# Substitutions in a nanobody designed against a clostridial DUF2922 domain-containing protein

Target, a DUF2922 domain-containing protein from Clostridia: MSIINQKDLVLTYKKEDDSHYSLTVADYKDGITDAEVKTGAQAILTQDIFAPGGMDLTALVSAKRVDKTTTDVSLAN

Starting nanobody (VHH), numbered sequentially rather than by an antibody scheme: QVQLVESGGGVVQPGRSLRLSCAASGFTGKIVWAGWYRQAPGKQRELVASIDIVFGYLNYADSVKGRFTISRDNSKNTMYLQMNSLKPEDTAVYYCATITLDSSTDELYRHWGQGTQVTVSS

Modelled complex:
């Protein structure tokens, strides 16, 4: 019998052409605050490190904690 | 006042390695991002490698993936760039950069080092 918990941060940015780009940060630390998430996400925005197709990121659109719990269903008799 | 001091640049032959260091001091608040940029003559400055310290997220330019490794020593506020399998196109001035969070204003500030020359030639 197992329970699996997955905790991801999904950061969505706007690119220069107004399309969106999503970045997933796996296994975010327990207790990370909204302020810390905003700081890390804004640091990425203020630098030219994500230029897919040559386009810079222009804005942070959203940041979401995505928590997934997977629990087995017993098939035993 | 924030100071970023780079070291480890030099002249090397193709195929060799160099390790760049960047020591940070004089900041208030905390470092939340650190990275290396480079600028070759006549070219725009480009990001080479970075770490988002809040998330522990590493990023590398495609041209250096598998050859360069960014790392840091939290106890010394020092960041490193290990550059292996160097090529002539890696010739550039390499700049360390950080982003700090000022705890009193909640604003992010980017700081630049002076740069260190890396020359890869036979």
């Amino acid at each position: 019998m197992s329970i699996i918990n997955q905790k991801d941060l999904v950061l969505t940015y706007k690119k220069e052409d107004d399309s969106h780009y999503s970045l997933t940060v796996a296994d975010y630390k327990d207790g990370i605050t909204d302020a810390e998430v905003k700081t890390g996400a804004q640091a990425i925005l203020t630098q030219d490190i994500f230029a897919p197709g040559g386009m810079d990121l222009t804005a942070l659109v959203s940041a979401k904690r995505v928590d997934k719990t997977t629990t087995d269903v017993s098939l035993a008799n | 006042q924030v100071q970023l001091v780079e070291s480890g640049g030099g002249v090397v032959q193709p195929g060799r390695s160099l390790r760049l260091s960047c020591a940070a001091s004089g900041f208030t608040g905390k470092i939340v991002w650190a990275g290396w940029y480079r600028q070759a003559p006549g070219k725009q400055r480009e990001l080479v490698a970075s770490i988002d310290i809040v998330f522990g997220y590493l990023n590398y330019a495609d041209s250096v993936k598998g050859r360069f490794t960014i790392s840091r020593d939290n106890s010394k506020n020092t960041m490193y760039l290990q550059m292996n399998s160097l090529k002539p196109e890696d010739t550039a001035v390499y700049y360390c950069a950080t982003i700090t969070l000022d705890s009193s204003t909640d604003e992010l500030y980017r700081h630049w080092g002076q740069g260190t020359q890396v020359t890869v030639s036979s």

All structures and outcomes were computational predictions, and none was confirmed by experiment.

## Design 1: S50->F

The S50->F variant was predicted to bind more strongly than the starting nanobody. In CDR2, the serine had only grazed target I49, whereas the phenylalanine packed against target F50. The larger, nonpolar side chain probably covered this hydrophobic surface better, although binder F55 lost contact with target I44. This became the working design.

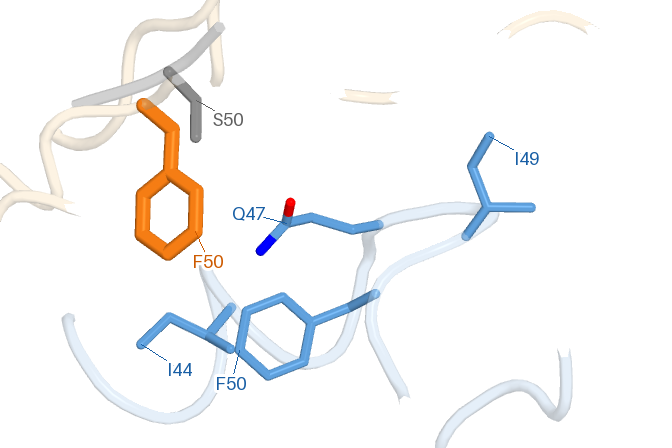
S50->F, with the old side chain in gray, the new one in orange, and target I44, Q47, I49 and F50 in blue. Dashes in these pictures mark polar contacts in a single prediction; a bond that most other predictions lack is treated as absent in the text.

## Design 2: V54->N and R110->L

Checked in silico, V54->N with R110->L looked like a downgrade. Binder V54 (CDR2) had rested on target E36 and G40, while R110 (CDR3) had hydrogen-bonded to the target T46 backbone, touched Q47 and formed a salt bridge with D48. The variant could not be placed reliably, leaving the cause unresolved, and both substitutions were dropped.

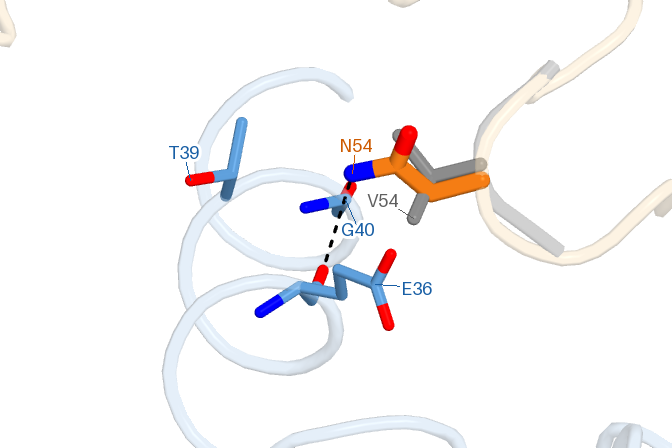
V54->N beside target E36, T39 and G40.

## Design 3: F50->Q

With F50->Q in place, the binder was predicted to underperform the working design. Packing between binder F50 and target F50 gave way to glancing contacts with target I44, Q47 and F50. A flexible, polar amide presumably suited this largely nonpolar patch less well, and phenylalanine stayed.

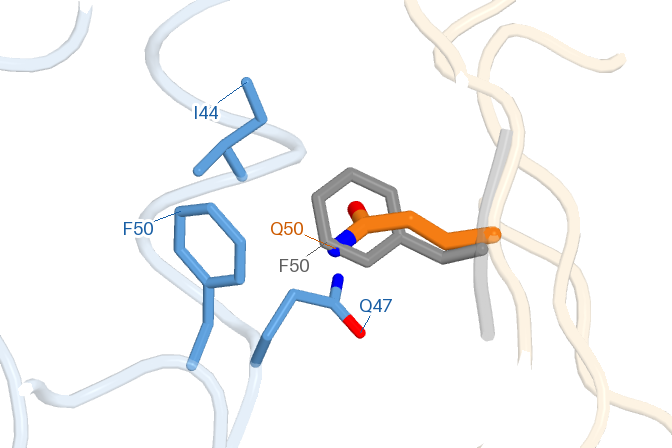
F50->Q with target I44, Q47 and F50.

## Design 4: V54->I and L101->Y

Set against the working design, the variant with V54->I and L101->Y was a stronger predicted binder. Binder I54 kept the contacts with target E36 and G40 and added T39. In CDR3, Y101 lay against that same threonine, which leucine had scarcely reached. Binder R110 also gained a hydrogen bond to the target Q47 backbone. The larger side chains may have covered the helix more fully, though neither could be credited alone. Both were carried forward.

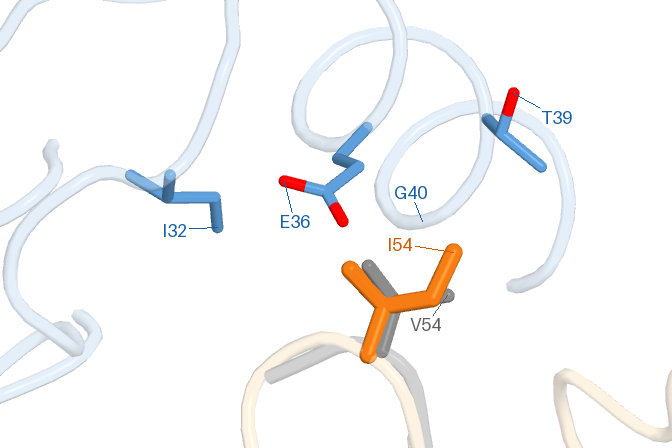
V54->I near target I32, E36, T39 and G40.

## Design 5: L108->D

For L108->D, the computed result was a large regression from the working design. The CDR3 leucine had leaned on target Q42, while aspartate only brushed target T46. Binder Y37 and R110 lost hydrogen bonds to the target Q47 backbone, and binder F50 left target I44. A short, charged side chain apparently could not replace leucine's packing against the helix, so L108 remained.

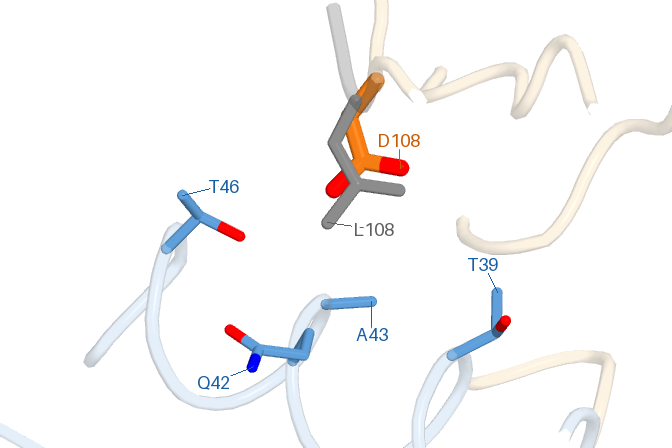
L108->D alongside target T39, Q42, A43 and T46.

## Design 6: R110->G

R110->G seemed to diminish predicted affinity. Removing the arginine side chain cost the hydrogen bonds to the target T46 and Q47 backbone and the salt bridge with D48, leaving faint contact with target F50. Binder W112 gained contact with that phenylalanine, but binder L47 and F50 lost it. Glycine probably left this end of the helix poorly covered, and it was not kept.

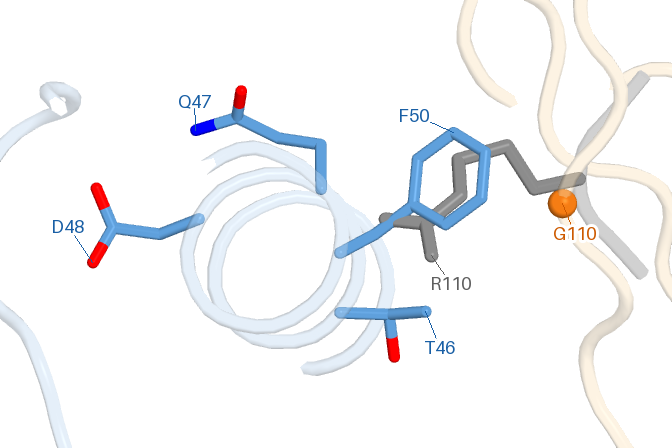
R110->G with target T46, Q47, D48 and F50.

## Design 7: F55->Y and R110->H

The variant with F55->Y and R110->H was expected to bind far more weakly than the working design. Binder F55 (CDR2) had occupied a pocket between strands and helix, lined by target L9, L11, V25, I32, V37, G40 and A41. No dependable binding mode emerged for the variant. Burying a hydroxyl there could have been costly, as could losing arginine's reach, but the effects were inseparable. Neither substitution was retained.

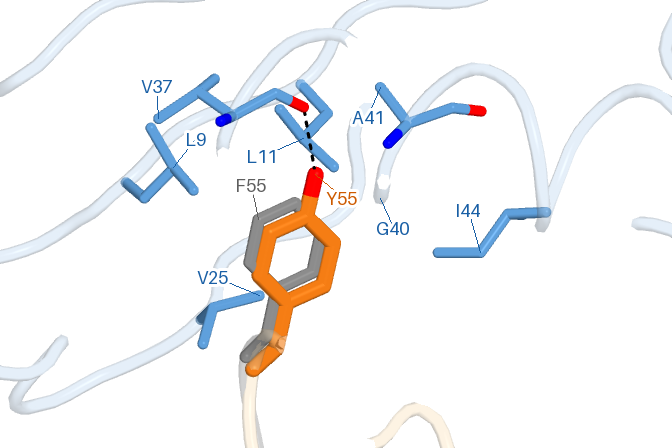
F55->Y among target L9, L11, V25, V37, G40, A41 and I44.

## Design 8: D52->L and N59->L

In silico, D52->L with N59->L looked like a severe downgrade. Both CDR2 positions kept their partners: target G40 and I44 for residue 52, and target F50 for residue 59. These contacts therefore did not explain the result. Elsewhere, binder W33 left target A43, binder I54 left target G40, and binder Y37 lost its hydrogen bond to the target Q47 backbone, suggesting a disturbed fit. The pair was discarded.

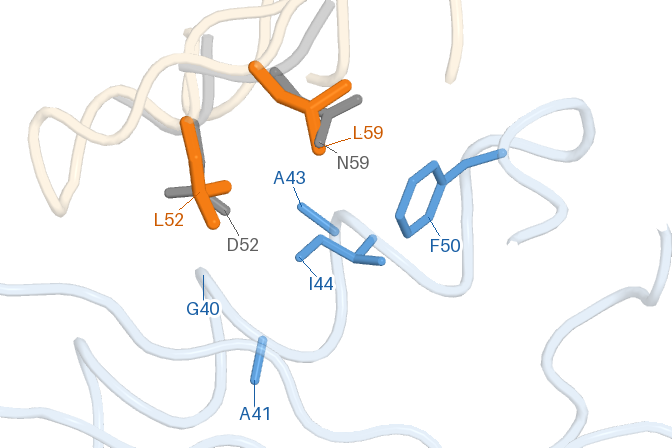
D52->L and N59->L with target G40, A41, A43, I44 and F50.

## Design 9: F50->R and I99->Q

Carrying F50->R and I99->Q, the modelled binder underperformed the working design. Binder F50 had contacted target I44 and F50, and I99 (CDR3) had contacted target A43, T46 and Q47. The nanobody now sat differently, hydrogen-bonding to the target backbone at A26 and D27 through R50, and at T24 and A26 through Q99. These polar contacts apparently did not repay the lost helix packing, and the working design stood.

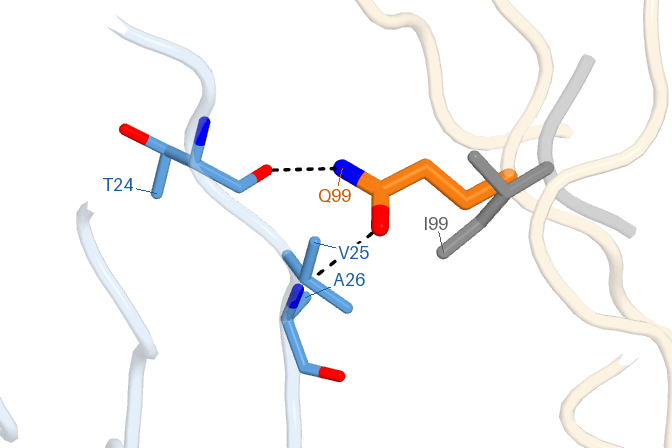
I99->Q near target T24, V25 and A26, with the old binder laid onto the new pose.

## Design 10: I99->Y

Compared with the working design, the I99->Y variant was a weaker predicted binder. Tyrosine packed against target T46 and hydrogen-bonded to its side chain and backbone, but gave up target A43 and Q47. Binder Y37 and R110 also lost their bonds to the target Q47 backbone. The compact, nonpolar isoleucine perhaps fitted between these helical turns better, and it was retained.

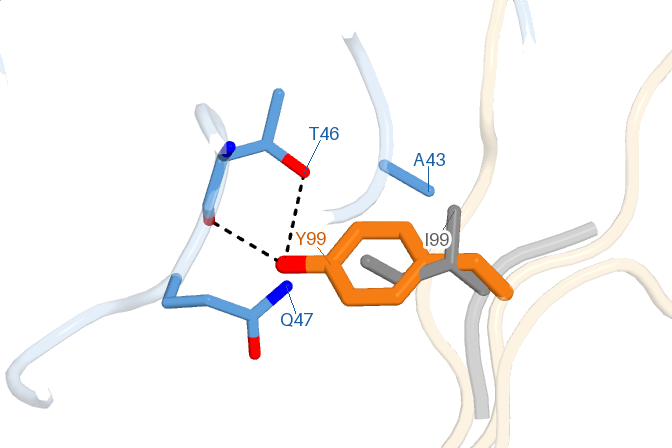
I99->Y beside target A43, T46 and Q47.

## Design 11: W33->G and R110->L

For W33->G with R110->L, predicted binding was essentially unchanged from the working design. In CDR1, glycine abandoned tryptophan's contacts with target A43, I44 and Q47, while L110 replaced arginine's polar bonds with packing against target T46 and F50. Binder F50 picked up target A43 and Q47, possibly compensating for the missing tryptophan. The substitutions might also have offset each other, and neither was adopted.

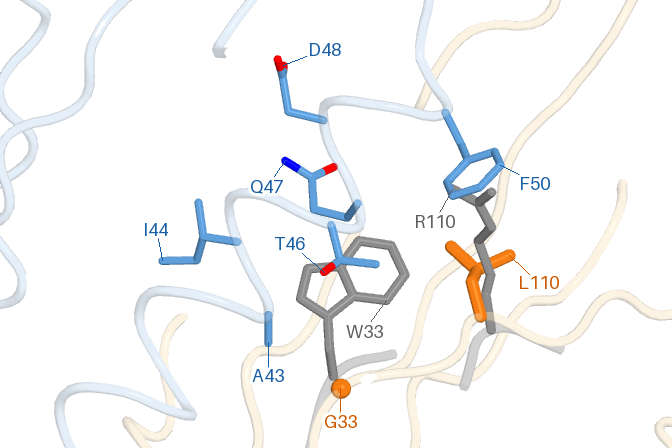
W33->G and R110->L with target A43, I44, T46, Q47, D48 and F50.

## Design 12: D52->Y and Y57->E

D52->Y with Y57->E seemed to reduce predicted affinity sharply. In CDR2, D52 had lain against target G40 and I44, and Y57 against target strand residues L23 and V25. The variant yielded no trustworthy complex. Crowding at the helix or a charge against the nonpolar strand could have been responsible, and both substitutions were set aside.

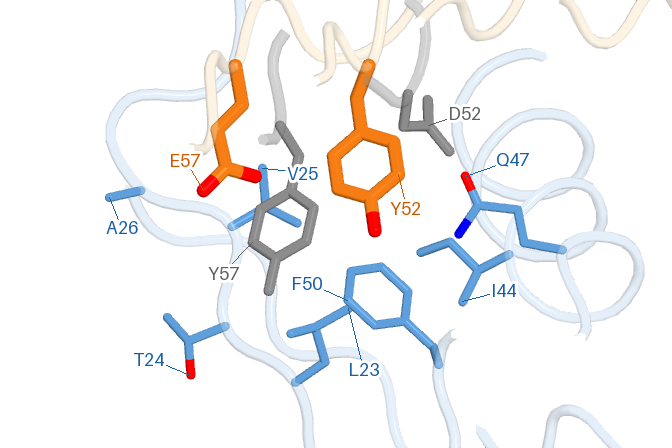
D52->Y and Y57->E with target L23, T24, V25, A26, I44, Q47 and F50.

## Design 13: W33->L

The W33->L variant was predicted to bind more strongly than the working design. Leucine touched the same target residues as tryptophan: A43, I44 and Q47. Nearby, binder F50 gained target Q47, framework R45 hydrogen-bonded to the target F50 backbone, and framework Y37 shifted from target I49 to A51. Y37 also lost its bond to the target Q47 backbone, and binder L47 left target F50. The smaller hydrophobic residue may have let its neighbours settle more favorably. It was carried forward.

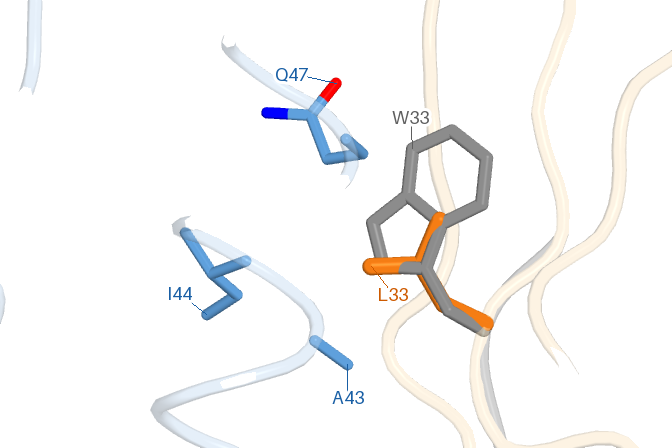
W33->L against target A43, I44 and Q47.

## Design 14: F55->H

Checked computationally, F55->H looked like a major downgrade. Phenylalanine had filled the pocket of target L9, L11, V25, I32, V37, G40, A41 and I44, whereas the histidine variant could not be positioned with confidence. Its polar ring probably lacked hydrogen-bonding partners in this hydrophobic cavity. F55 stayed.

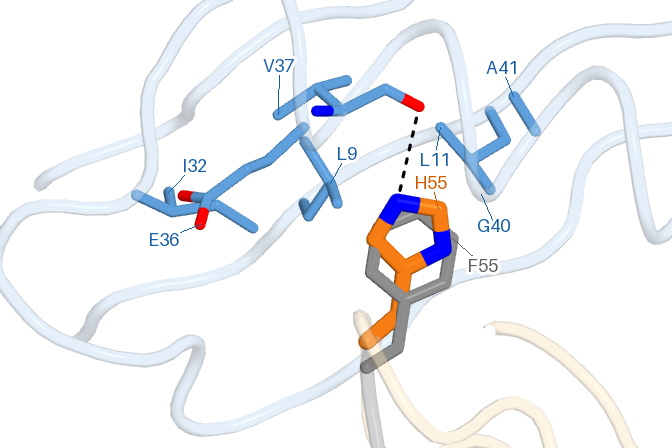
F55->H among target L9, L11, I32, E36, V37, G40 and A41.

## Design 15: F50->S and R110->H

With F50->S and R110->H in place, the binder was predicted to fall far short of the working design. Serine hydrogen-bonded to target Q47 but forfeited phenylalanine's packing against target I44, Q47 and M55. Binder R110 had by now been resting on target T46 and F50, and histidine kept only the latter. Binder R45 also lost its bond to the target backbone. Reduced packing at either site may have contributed, and neither substitution was kept.

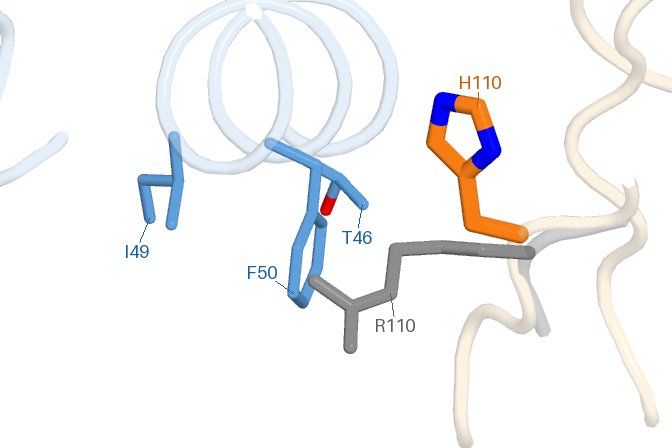
R110->H near target T46, I49 and F50.

## Design 16: D52->G and F55->L

D52->G with F55->L appeared to lower modelled affinity. Glycine lost aspartate's contacts with target G40 and I44, while leucine reached only target V25 and G40 in the pocket. Leucine was probably too small to fill it, although the loss of D52 could also have mattered. The working design was left unchanged.

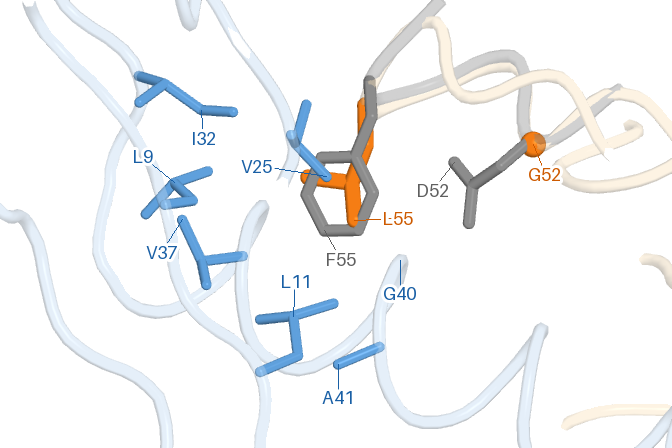
F55->L and D52->G with target L9, L11, V25, I32, V37, G40 and A41.

## Final design: W33->L, S50->F, V54->I and L101->Y

Design 13 was the best overall. It was predicted to bind far better than the starting nanobody, with moderate confidence in its interface.

Final sequence: QVQLVESGGGVVQPGRSLRLSCAASGFTGKIVLAGWYRQAPGKQRELVAFIDIIFGYLNYADSVKGRFTISRDNSKNTMYLQMNSLKPEDTAVYYCATITYDSSTDELYRHWGQGTQVTVSS

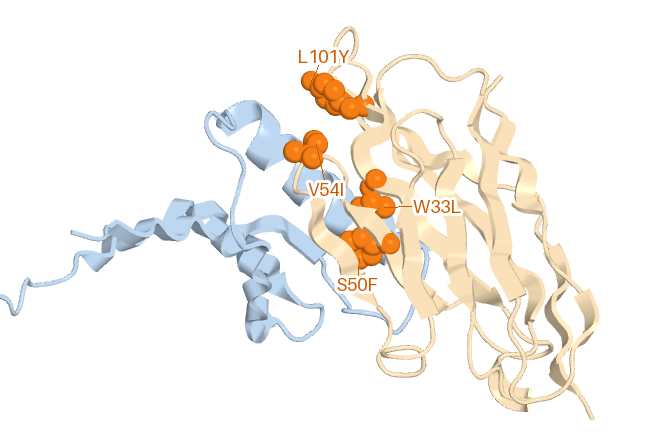
The whole final complex, with the target in pale blue, the binder in pale orange, and side chains differing from the start as orange spheres.

## What the predictions favored

The predictions favored close, largely nonpolar coverage of the target's helix and adjoining pocket. Binder F55 filled that pocket, and every design replacing it fared worse. Binder position 50 favored phenylalanine over serine or glutamine, while leucine at 33, isoleucine at 99 and leucine at 108 suited the helix from target Q42 to Q47. Binder I54 and Y101 were favored as a pair around target T39.

Binder D52 and Y57 seemed worth preserving, although they were changed only in combinations. Position 110 favored arginine over glycine, but its salt bridge was absent from the final model, and leucine was tolerated alongside W33->G.

The predictions argued against polar or charged replacements at binder positions 50, 55, 99 and 108, and against trading fitted packing for new hydrogen bonds. Adding bulk or hydrophobicity was not sufficient either: tryptophan at 33 trailed leucine, and leucines at 52 and 59 together were strongly disfavored.